The surface this nanobody covers on uS15, a small ribosomal subunit protein from Chlorobaculum tepidum, is built from helices and a connecting loop. It mixes aliphatic and aromatic side chains with a good deal of lysine and arginine. Every structure and every effect on binding described here comes from computation, not experiment.

The target sequence is MGLTKEHKTEIITKFGDSATDTGKAEVQVALFTRRITDLTGHLQQHPKDKHSRRGLLMLVGKRKRVLNYLKKVDIERYRKVLADLDLRK

The starting nanobody is EVQLVESGGGVVQPGGSLRLSCAASGSIFSLSALAWYRQAPGKQRELVALIKRRGATESADSVKGRFTISRVNAKDTVYLQMNSLRPEDTALYYCYMVYIYISGADEYWGQGTLVTVSS

Co-folded model of the target and the binder:
């Protein structure tokens, strides 16, 4: 069971702040990047933690989806966020 | 990794009070909306109260005036102050957190803390 478009809309309507409910893509990429870095450090100390390793892979995928959105809507902002966060294409 | 851990449940007499706490691990608590849900035996899970990222709150009509949701971002903790408890409030209480971003939303649930209101 995954999130449907209808369920996502319900969540945003009920729980979101309508004026700034998602924020800027660049901020979200930066936050995912920090979470990825923290979890990578955790896994260096706990390499057999399979639950956290799965979580890391999911965070990388979520960051990629936000980056892909940014690439589609504004290629110059996309290139800038990659450079600012030292992320490779 | 995000985990939600509830505490504060227990057995209390009608008219009594309890404060539930839910501590979040990870780094997204302050960017998320929080809620408490409850599920009584044989009933569907229902929303009790929510608090948005910026602090706006809403409560179910059945608990208005009796329950107050609050958050302390510095402690990564959301609270439910329950006053004037009734036997009908007996349920397993779940902490819920949702982080909303451009391409989706991530939902997190605690394991629940049991509240029993009985003489």
């Amino acid at each position: 069971m995954g999130l449907t478009k209808e369920h996502k809309t319900e969540i945003i309507t009920k729980f979101g702040d309508s004026a700034t409910d998602t924020g800027k893509a660049e901020v979200q990429v930066a936050l995912f990047t920090r979470r990825i870095t923290d979890l990578t450090g955790h896994l260096q100390q706990h390499p057999k933690d399979k639950h956290s390793r799965r979580g890391l892979l999911m965070l990388v995928g979520k960051r990629k989806r936000v980056l892909n959105y940014l690439k589609k809507v504004d290629i110059e902002r996309y290139r800038k966020v990659l450079a600012d966060l030292d992320l490779r294409k | 990794e995000v985990q939600l851990v509830e505490s504060g449940g227990g057995v209390v007499q009608p008219g009594g009070s309890l404060r539930l706490s839910c501590a979040a691990s990870g780094s997204i608590f302050s960017l998320s909306a929080l809620a408490w849900y409850r599920q009584a035996p044989g009933k569907q899970r229902e929303l009790v109260a929510l608090i948005k990222r910026r602090g706006a709150t809403e409560s179910a009509d059945s608990v208005k005036g009796r329950f107050t949701i609050s958050r302390v971002n510095a402690k990564d903790t959301v609270y439910l102050q329950m006053n004037s408890l009734r036997p009908e409030d007996t349920a397993l209480y779940y902490c819920y957190m949702v982080y909303i971003y451009i391409s989706g939303a991530d939902e997190y649930w605690g394991q629940g803390t049991l509240v029993t209101v009985s003489s």

Numbering runs sequentially along each chain, without antibody conventions. Each step makes substitutions in the binder's best version so far, which I call the template.

We begin with arginine 53 to histidine in CDR2, plus tyrosine 99 to aspartate and serine 103 to glutamate in CDR3. Arg53 forms a salt bridge with target Asp17, Tyr99 rests on target Phe32, and Ser103 grazes target Lys8, Arg65 and Val66. The combination compromises predicted affinity. No reliable pose emerges, though losing an ion pair and putting a charge beside a phenyl ring are both plausible costs.

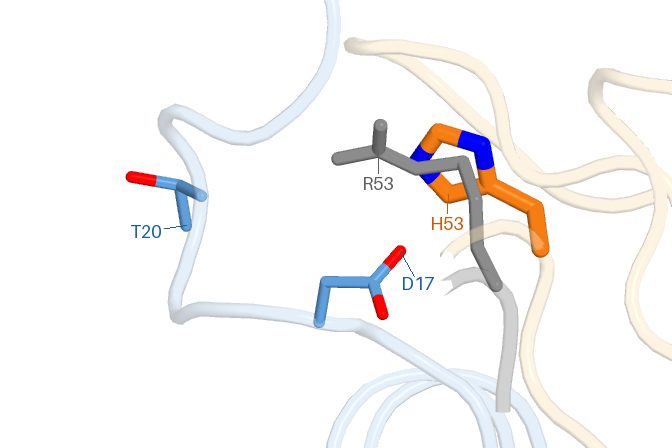
Arginine 53 to histidine near target Asp17 and Thr20, with the old side chain gray, the new one orange and target residues blue. Each close-up shows one of several predicted models, with close polar atoms joined by dashes; the description keeps to bonds found in a majority of the models.

The second step changes serine 103 to threonine and alanine 105 to valine. Ser103 has only those glancing contacts, and Ala105 lies against target Ile11. Next to the template, this variant is predicted to bind far better, and it takes over as template. Thr103 packs against target Arg65 and Val66, while Val105 reaches target Lys8 and Ile12 as well as Ile11. Elsewhere, binder Tyr101 picks up target Val66 and binder Glu1 pairs with target Arg35, although binder Ile100 leaves Ile11. The added methyl groups probably fill loose space, but their contributions cannot be separated.

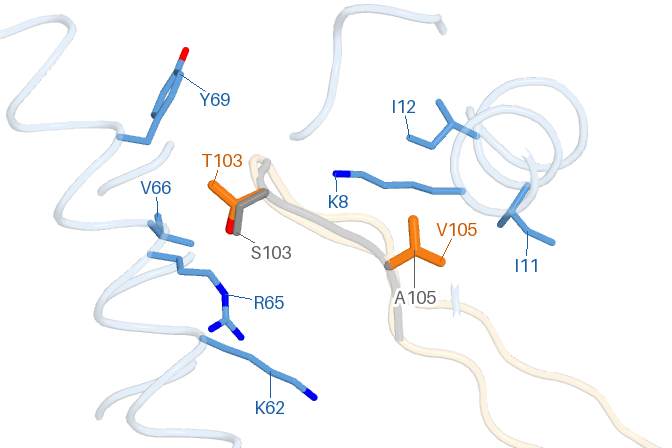
Serine 103 to threonine and alanine 105 to valine, with target Lys8, Ile11, Ile12, Arg65 and Val66.

Next come isoleucine 102 to threonine and glycine 104 to alanine. Ile102 packs against target Ala25, Gln28 and Tyr69, with a backbone hydrogen bond to Gln28, whereas Gly104 has no lasting contact. The modelled binder now holds on much more loosely, and its position is uncertain. A hydroxyl may suit the isoleucine's site poorly, or the loop may need glycine's flexibility.

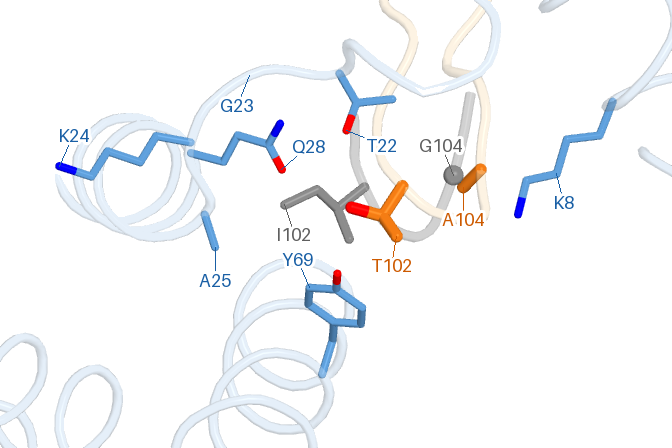
Isoleucine 102 to threonine and glycine 104 to alanine, overlaid on the template's pose near target Ala25, Gln28 and Tyr69.

The fourth step combines leucine 50 to tyrosine in CDR2, tyrosine 99 to glutamate and glycine 104 to tryptophan. Leu50 sits on target Lys14 and Phe15, Tyr99 now only skims target Gln28, Leu31, Phe32 and Arg35, and Gly104 is free. Should the binder carry all three, its expected affinity falls sharply. Yet Tyr50 keeps the leucine's partners, Glu99 pairs with target Lys62, and Trp104 lies on target Lys62, Arg65 and Val66. Meanwhile binder Ala35 loses Phe15, Tyr101 loses Val66, and Glu1 leaves Arg35. I suspect the added bulk shifts the binder, so that new contacts displace better ones.

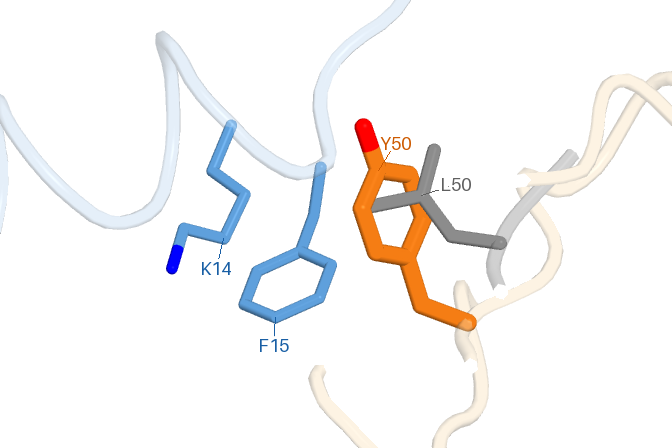
Leucine 50 to tyrosine beside target Lys14 and Phe15.

Then we have leucine 31 to valine and leucine 34 to phenylalanine in CDR1, with glutamate 58 to phenylalanine in CDR2. Binder Leu31 brushes the target's own Leu31, Leu34 hardly meets target Phe15, and Glu58 has no stable partner. This one is a keeper, predicted to bind better, and becomes the template. Val31 settles against target Leu31, while Phe34 stays marginal and Phe58 makes no lasting contact. The snugger valine is the visible change, but the phenylalanines could help indirectly.

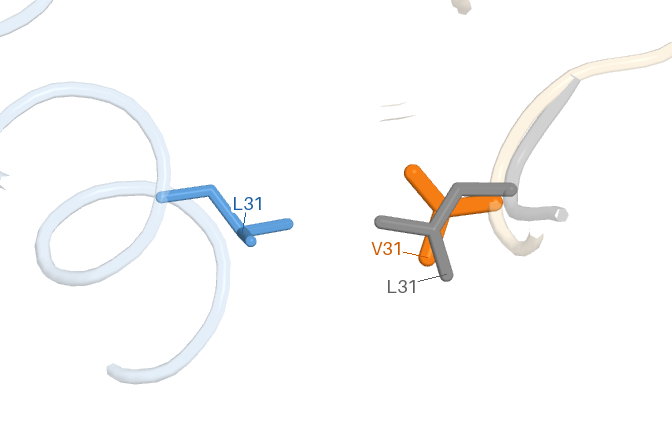
Leucine 31 to valine in the binder, facing the target's Leu31.

The sixth step takes tyrosine 96 to tryptophan, tyrosine 99 to asparagine and threonine 103 to isoleucine. Tyr96 packs on target Phe15, Tyr99 lies loosely by target Phe32, and Thr103 leans on target Arg65. These substitutions severely compromise predicted affinity, leaving no trustworthy pose. Crowding at 96 or 103 is possible, as is the loss of the ring at 99.

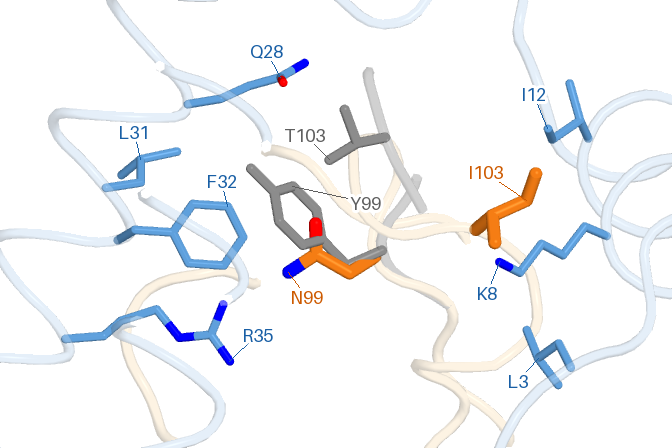
Threonine 103 to isoleucine and tyrosine 99 to asparagine, overlaid on the template's pose near target Lys8, Leu31, Phe32 and Arg35.

Now take tyrosine 99 to arginine, isoleucine 100 to serine and glutamate 107 to serine. Beside the lightly engaged Tyr99, Ile100 covers target Ile12 and Phe15, and Glu107 hydrogen bonds to target His7 and packs on Ile11. Against the template, computed binding is far worse, and the complex is poorly defined. Serine is probably too small and polar to cover that hydrophobic patch, and too short to replace the glutamate.

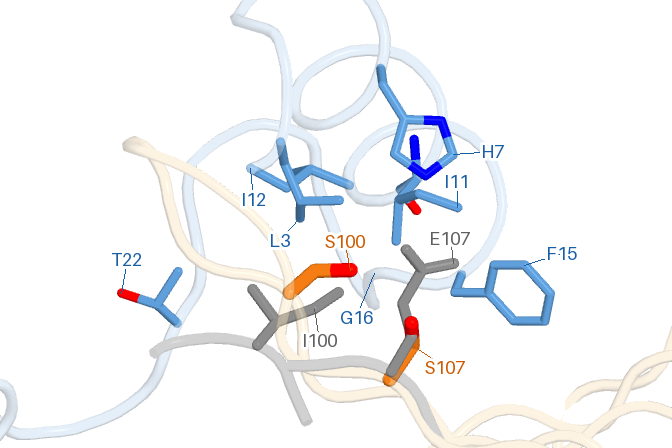
Isoleucine 100 to serine and glutamate 107 to serine, overlaid on the template's pose near target His7, Ile11, Ile12 and Phe15.

The eighth step introduces serine 27 to tyrosine in CDR1 and arginine 54 to tyrosine in CDR2. Ser27 touches target Arg34, and Arg54 packs against target Asp17. The binder is predicted to hold on about as tightly as before, so the template stays. Tyr27 extends across target Arg34, Arg35 and Asp38, hydrogen bonding to the aspartate, and Tyr54 keeps Asp17. These contacts lie at the rim, where water may compete well enough to cancel any gain.

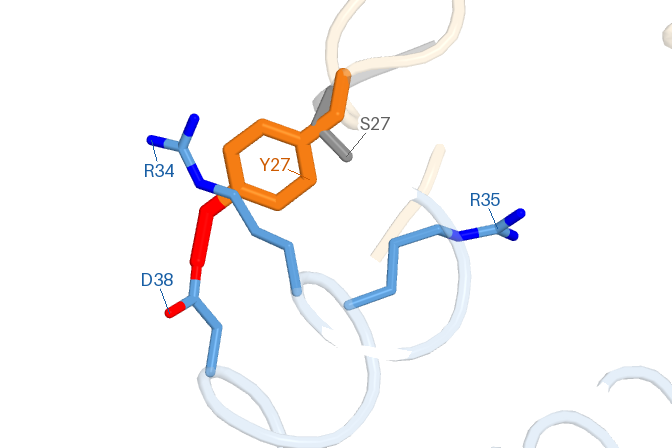
Serine 27 to tyrosine with target Arg34, Arg35 and Asp38.

The following step brings serine 27 to alanine, phenylalanine 34 to histidine and tyrosine 101 to serine. Ser27 meets target Arg34 and Phe34 scarcely reaches target Phe15, while Tyr101 spans target Gln28, Phe32, Lys62 and Val66. With these in place, expected affinity drops steeply and no dependable pose remains. My first suspect is Ser101, which cannot bridge two helices as the ring does, though it is not tested alone.

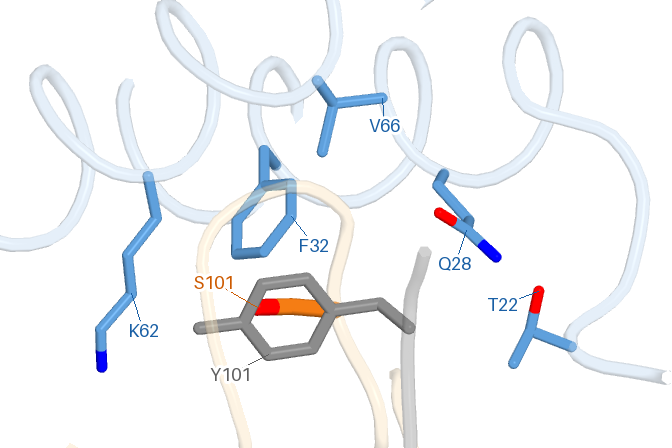
Tyrosine 101 to serine, overlaid on the template's pose among target Gln28, Phe32, Lys62 and Val66.

The tenth step makes isoleucine 102 to asparagine, threonine 103 to tryptophan and valine 105 to tyrosine. The old residues pack, respectively, around target Gln28 and Tyr69, on Arg65, and against Lys8, Ile11 and Ile12. This variant is one to drop, with far weaker predicted binding and no settled placement. The aromatics may overfill sites that suit compact residues, while asparagine removes hydrophobic surface.

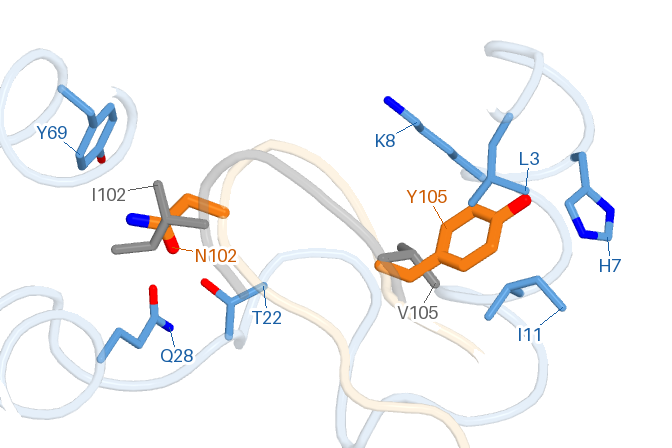
Isoleucine 102 to asparagine and valine 105 to tyrosine, overlaid on the template's pose near target Lys8, Ile11, Gln28 and Tyr69.

Next are isoleucine 100 to valine and tyrosine 101 to proline, neighbours that cover target Ile12 and Phe15 on one side and Gln28, Phe32, Lys62 and Val66 on the other. The pair badly compromises modelled affinity, and the pose is unreliable. Proline is the more drastic change, since it removes the aromatic ring and constrains the backbone.

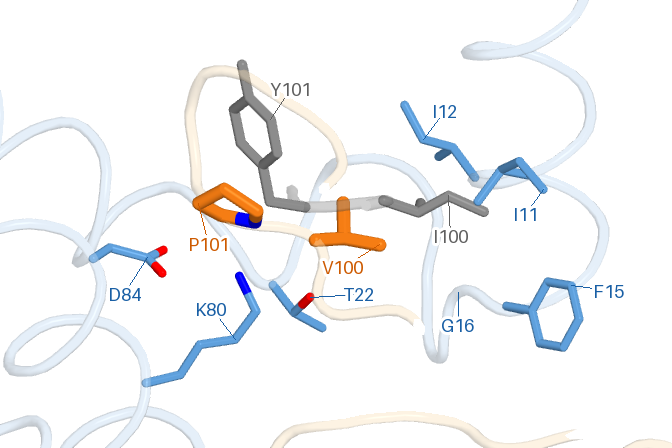
Isoleucine 100 to valine and tyrosine 101 to proline, with target Ile11, Ile12, Phe15 and Thr22.

In the twelfth step we have phenylalanine 34 to leucine, valine 98 to proline and threonine 103 to serine. Phe34 is at the fringe of target Phe15, Val98 packs on target Ile11 and Phe15, and Thr103 on target Arg65. Compared with the template, the variant is predicted to bind worse. Pro98 retains both partners, but Leu34 has no stable contact and Ser103 only grazes its surroundings. That fits a role for the threonine methyl without proving one.

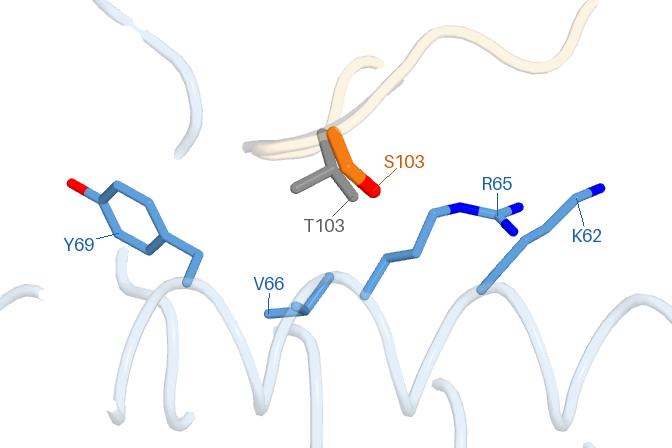
Threonine 103 to serine near target Lys62, Arg65, Val66 and Tyr69.

Then come tyrosine 99 to arginine and valine 105 to alanine. Tyr99 skims the target helix bearing Phe32 and Arg35, and Val105 sits against target Lys8, Ile11 and Ile12. The computed grip is much looser, with no convincing pose. Alanine gives up packing, and arginine brings positive charge to an already basic neighbourhood.

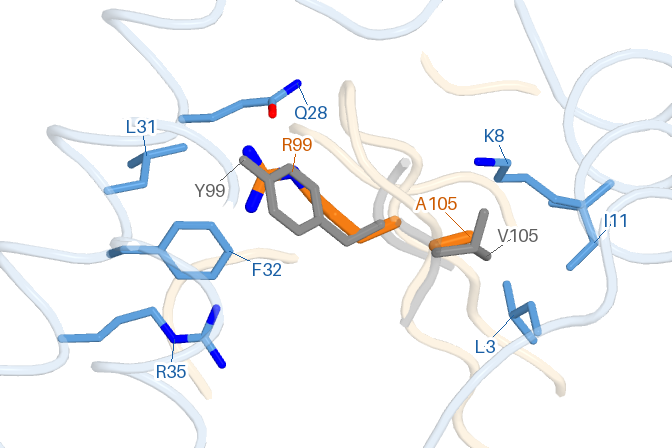
Valine 105 to alanine and tyrosine 99 to arginine, with target Lys8, Ile11, Phe32 and Arg35.

The fourteenth step puts together tyrosine 96 to arginine, isoleucine 102 to glutamate and glutamate 107 to glycine. Their template partners are, in turn, target Phe15, the Ala25, Gln28 and Tyr69 site, and His7 with Ile11. Should the binder carry these, its predicted affinity falls a long way. The pose is doubtful, perhaps because charges enter two packing sites while the side chain serving His7 disappears.

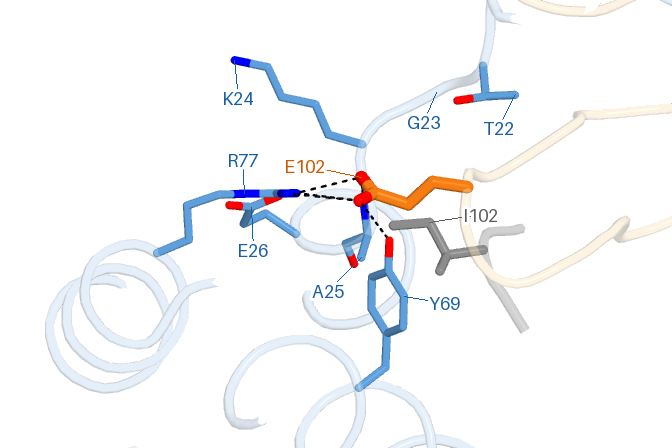
Isoleucine 102 to glutamate near target Thr22, Ala25, Glu26, Tyr69 and Arg77.

Now consider tyrosine 99 to aspartate with tyrosine 108 to glycine. Tyr99 just reaches target Arg35 and its neighbours, and Tyr108 hydrogen bonds to that same arginine. This is another to discard, predicted to bind far worse and without a clear pose. Aspartate evidently cannot make up for the two rings, which may also support the shape of CDR3.

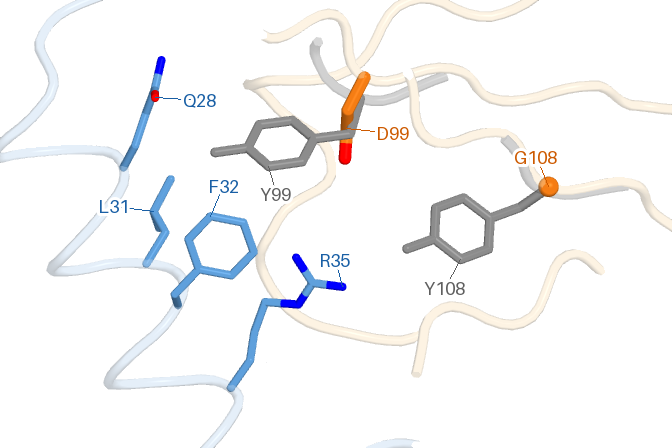
Tyrosine 99 to aspartate and tyrosine 108 to glycine, overlaid on the template's pose near target Gln28, Leu31, Phe32 and Arg35.

The sixteenth step pairs isoleucine 100 to valine with threonine 103 to histidine. Ile100 lies on target Ile12 and Phe15, and Thr103 on target Arg65. Together they compromise predicted affinity. Val100 loses Phe15 and only brushes Ile12, His103 moves to target Tyr69, and binder Asp106 stops packing on target Lys62. Valine looks slightly too short here, but the pose survives, which points toward proline as the larger problem in the eleventh step.

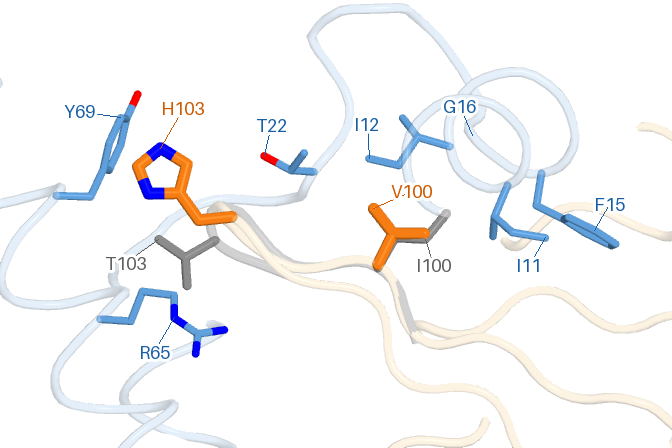
Isoleucine 100 to valine and threonine 103 to histidine, with target Ile12, Phe15, Arg65 and Tyr69.

Next we combine phenylalanine 34 to leucine and tyrosine 99 to arginine, both at positions that touch the target lightly, near its Phe15 and Phe32 respectively. Beside the template, this variant is predicted to bind far worse, and it cannot be placed with confidence. Leu34 is compatible with a pose in the twelfth step, so suspicion falls on Arg99. The tyrosine seems to matter more than its sparse contacts suggest.

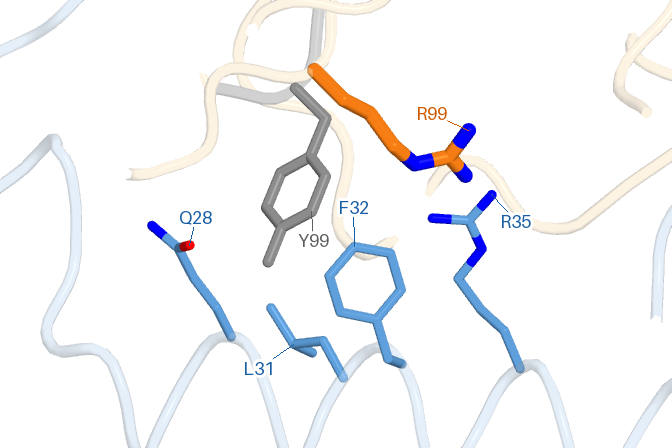
Tyrosine 99 to arginine near target Gln28, Leu31, Phe32 and Arg35.

The eighteenth step uses isoleucine 102 to glutamate and threonine 103 to valine. Ile102 nestles among target Ala25, Gln28 and Tyr69, and Thr103 meets target Arg65. The modelled binder holds on much more loosely, again with an uncertain pose. Valine nearly matches threonine in shape, so partly burying a carboxylate at 102 is the likelier cost.

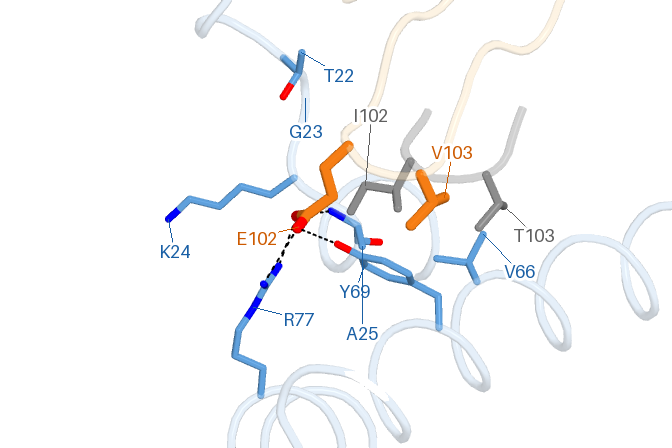
Isoleucine 102 to glutamate and threonine 103 to valine, with target Ala25, Val66, Tyr69 and Arg77.

Then we take isoleucine 102 to valine, threonine 103 to serine and valine 105 to alanine, trimming the residues that face target Gln28 and Tyr69, Arg65, and Lys8 through Ile12. With these, expected affinity falls. Val102 keeps the backbone hydrogen bond and Tyr69, and gains target Val66, but no longer packs on Ala25 or Gln28. Ser103 still meets Arg65, while Ala105 retains only target Ile11. Thinner packing is the likely cause, although a hydrophobe at 102 preserves a pose that none of the polar replacements does.

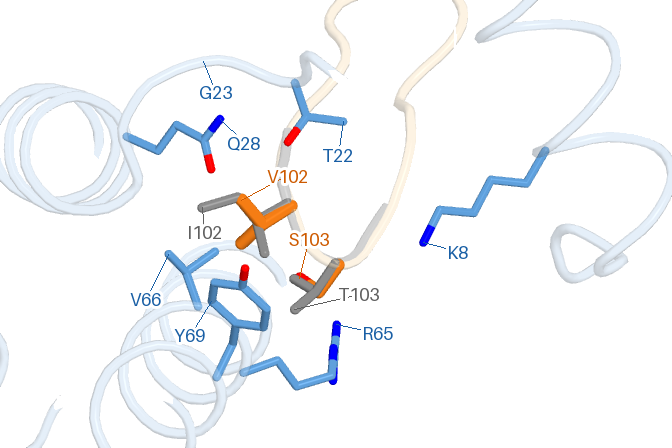
Isoleucine 102 to valine and threonine 103 to serine, with target Gln28, Arg65, Val66 and Tyr69.

The best design overall is therefore the fifth step's template, carrying Val31, Phe34, Phe58, Thr103 and Val105. It is predicted to bind far better than the starting nanobody, with moderate confidence in the modelled interface.

Its sequence is EVQLVESGGGVVQPGGSLRLSCAASGSIFSVSAFAWYRQAPGKQRELVALIKRRGATFSADSVKGRFTISRVNAKDTVYLQMNSLRPEDTALYYCYMVYIYITGVDEYWGQGTLVTVSS

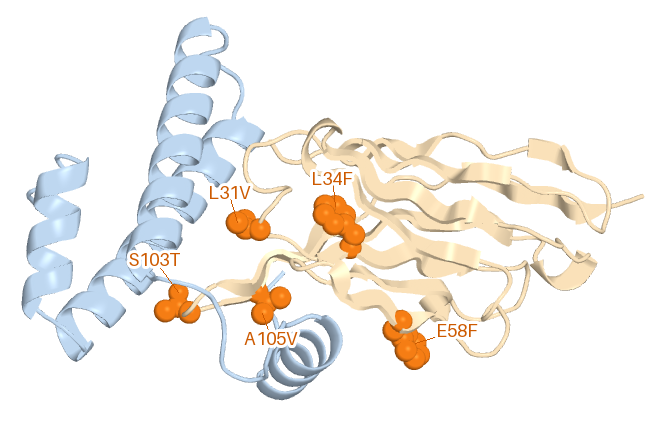
The whole final complex, with the target pale blue, the binder pale orange and the side chains that differ from the start as orange spheres.

What the predictions favor on this target is close hydrophobic packing, mostly from CDR3. Target Ile11, Ile12 and Phe15 are best covered by binder Tyr96, Val98, Ile100 and Val105, helped by Ala33, Ala35 and Leu50. Binder position 101 appears to need an aromatic ring between target Phe32 and Val66, and 102 an aliphatic side chain against target Ala25, Gln28 and Tyr69. Compact, branched residues suit 103, 105 and 31, with glycine kept at 104 and tyrosine at 99. Around this core, the favored design pairs binder Arg53, Asp106 and Glu1 with target Asp17, Lys62 and Arg35, and hydrogen bonds binder Glu107 and Tyr108 to target His7 and Arg35.

The models argue against polar or charged replacements from 99 to 102, shortening the packed hydrophobes, and large aromatics from 103 to 105, while extra rim contacts bring no predicted gain. Since every step changes several residues, each single-position preference remains an inference.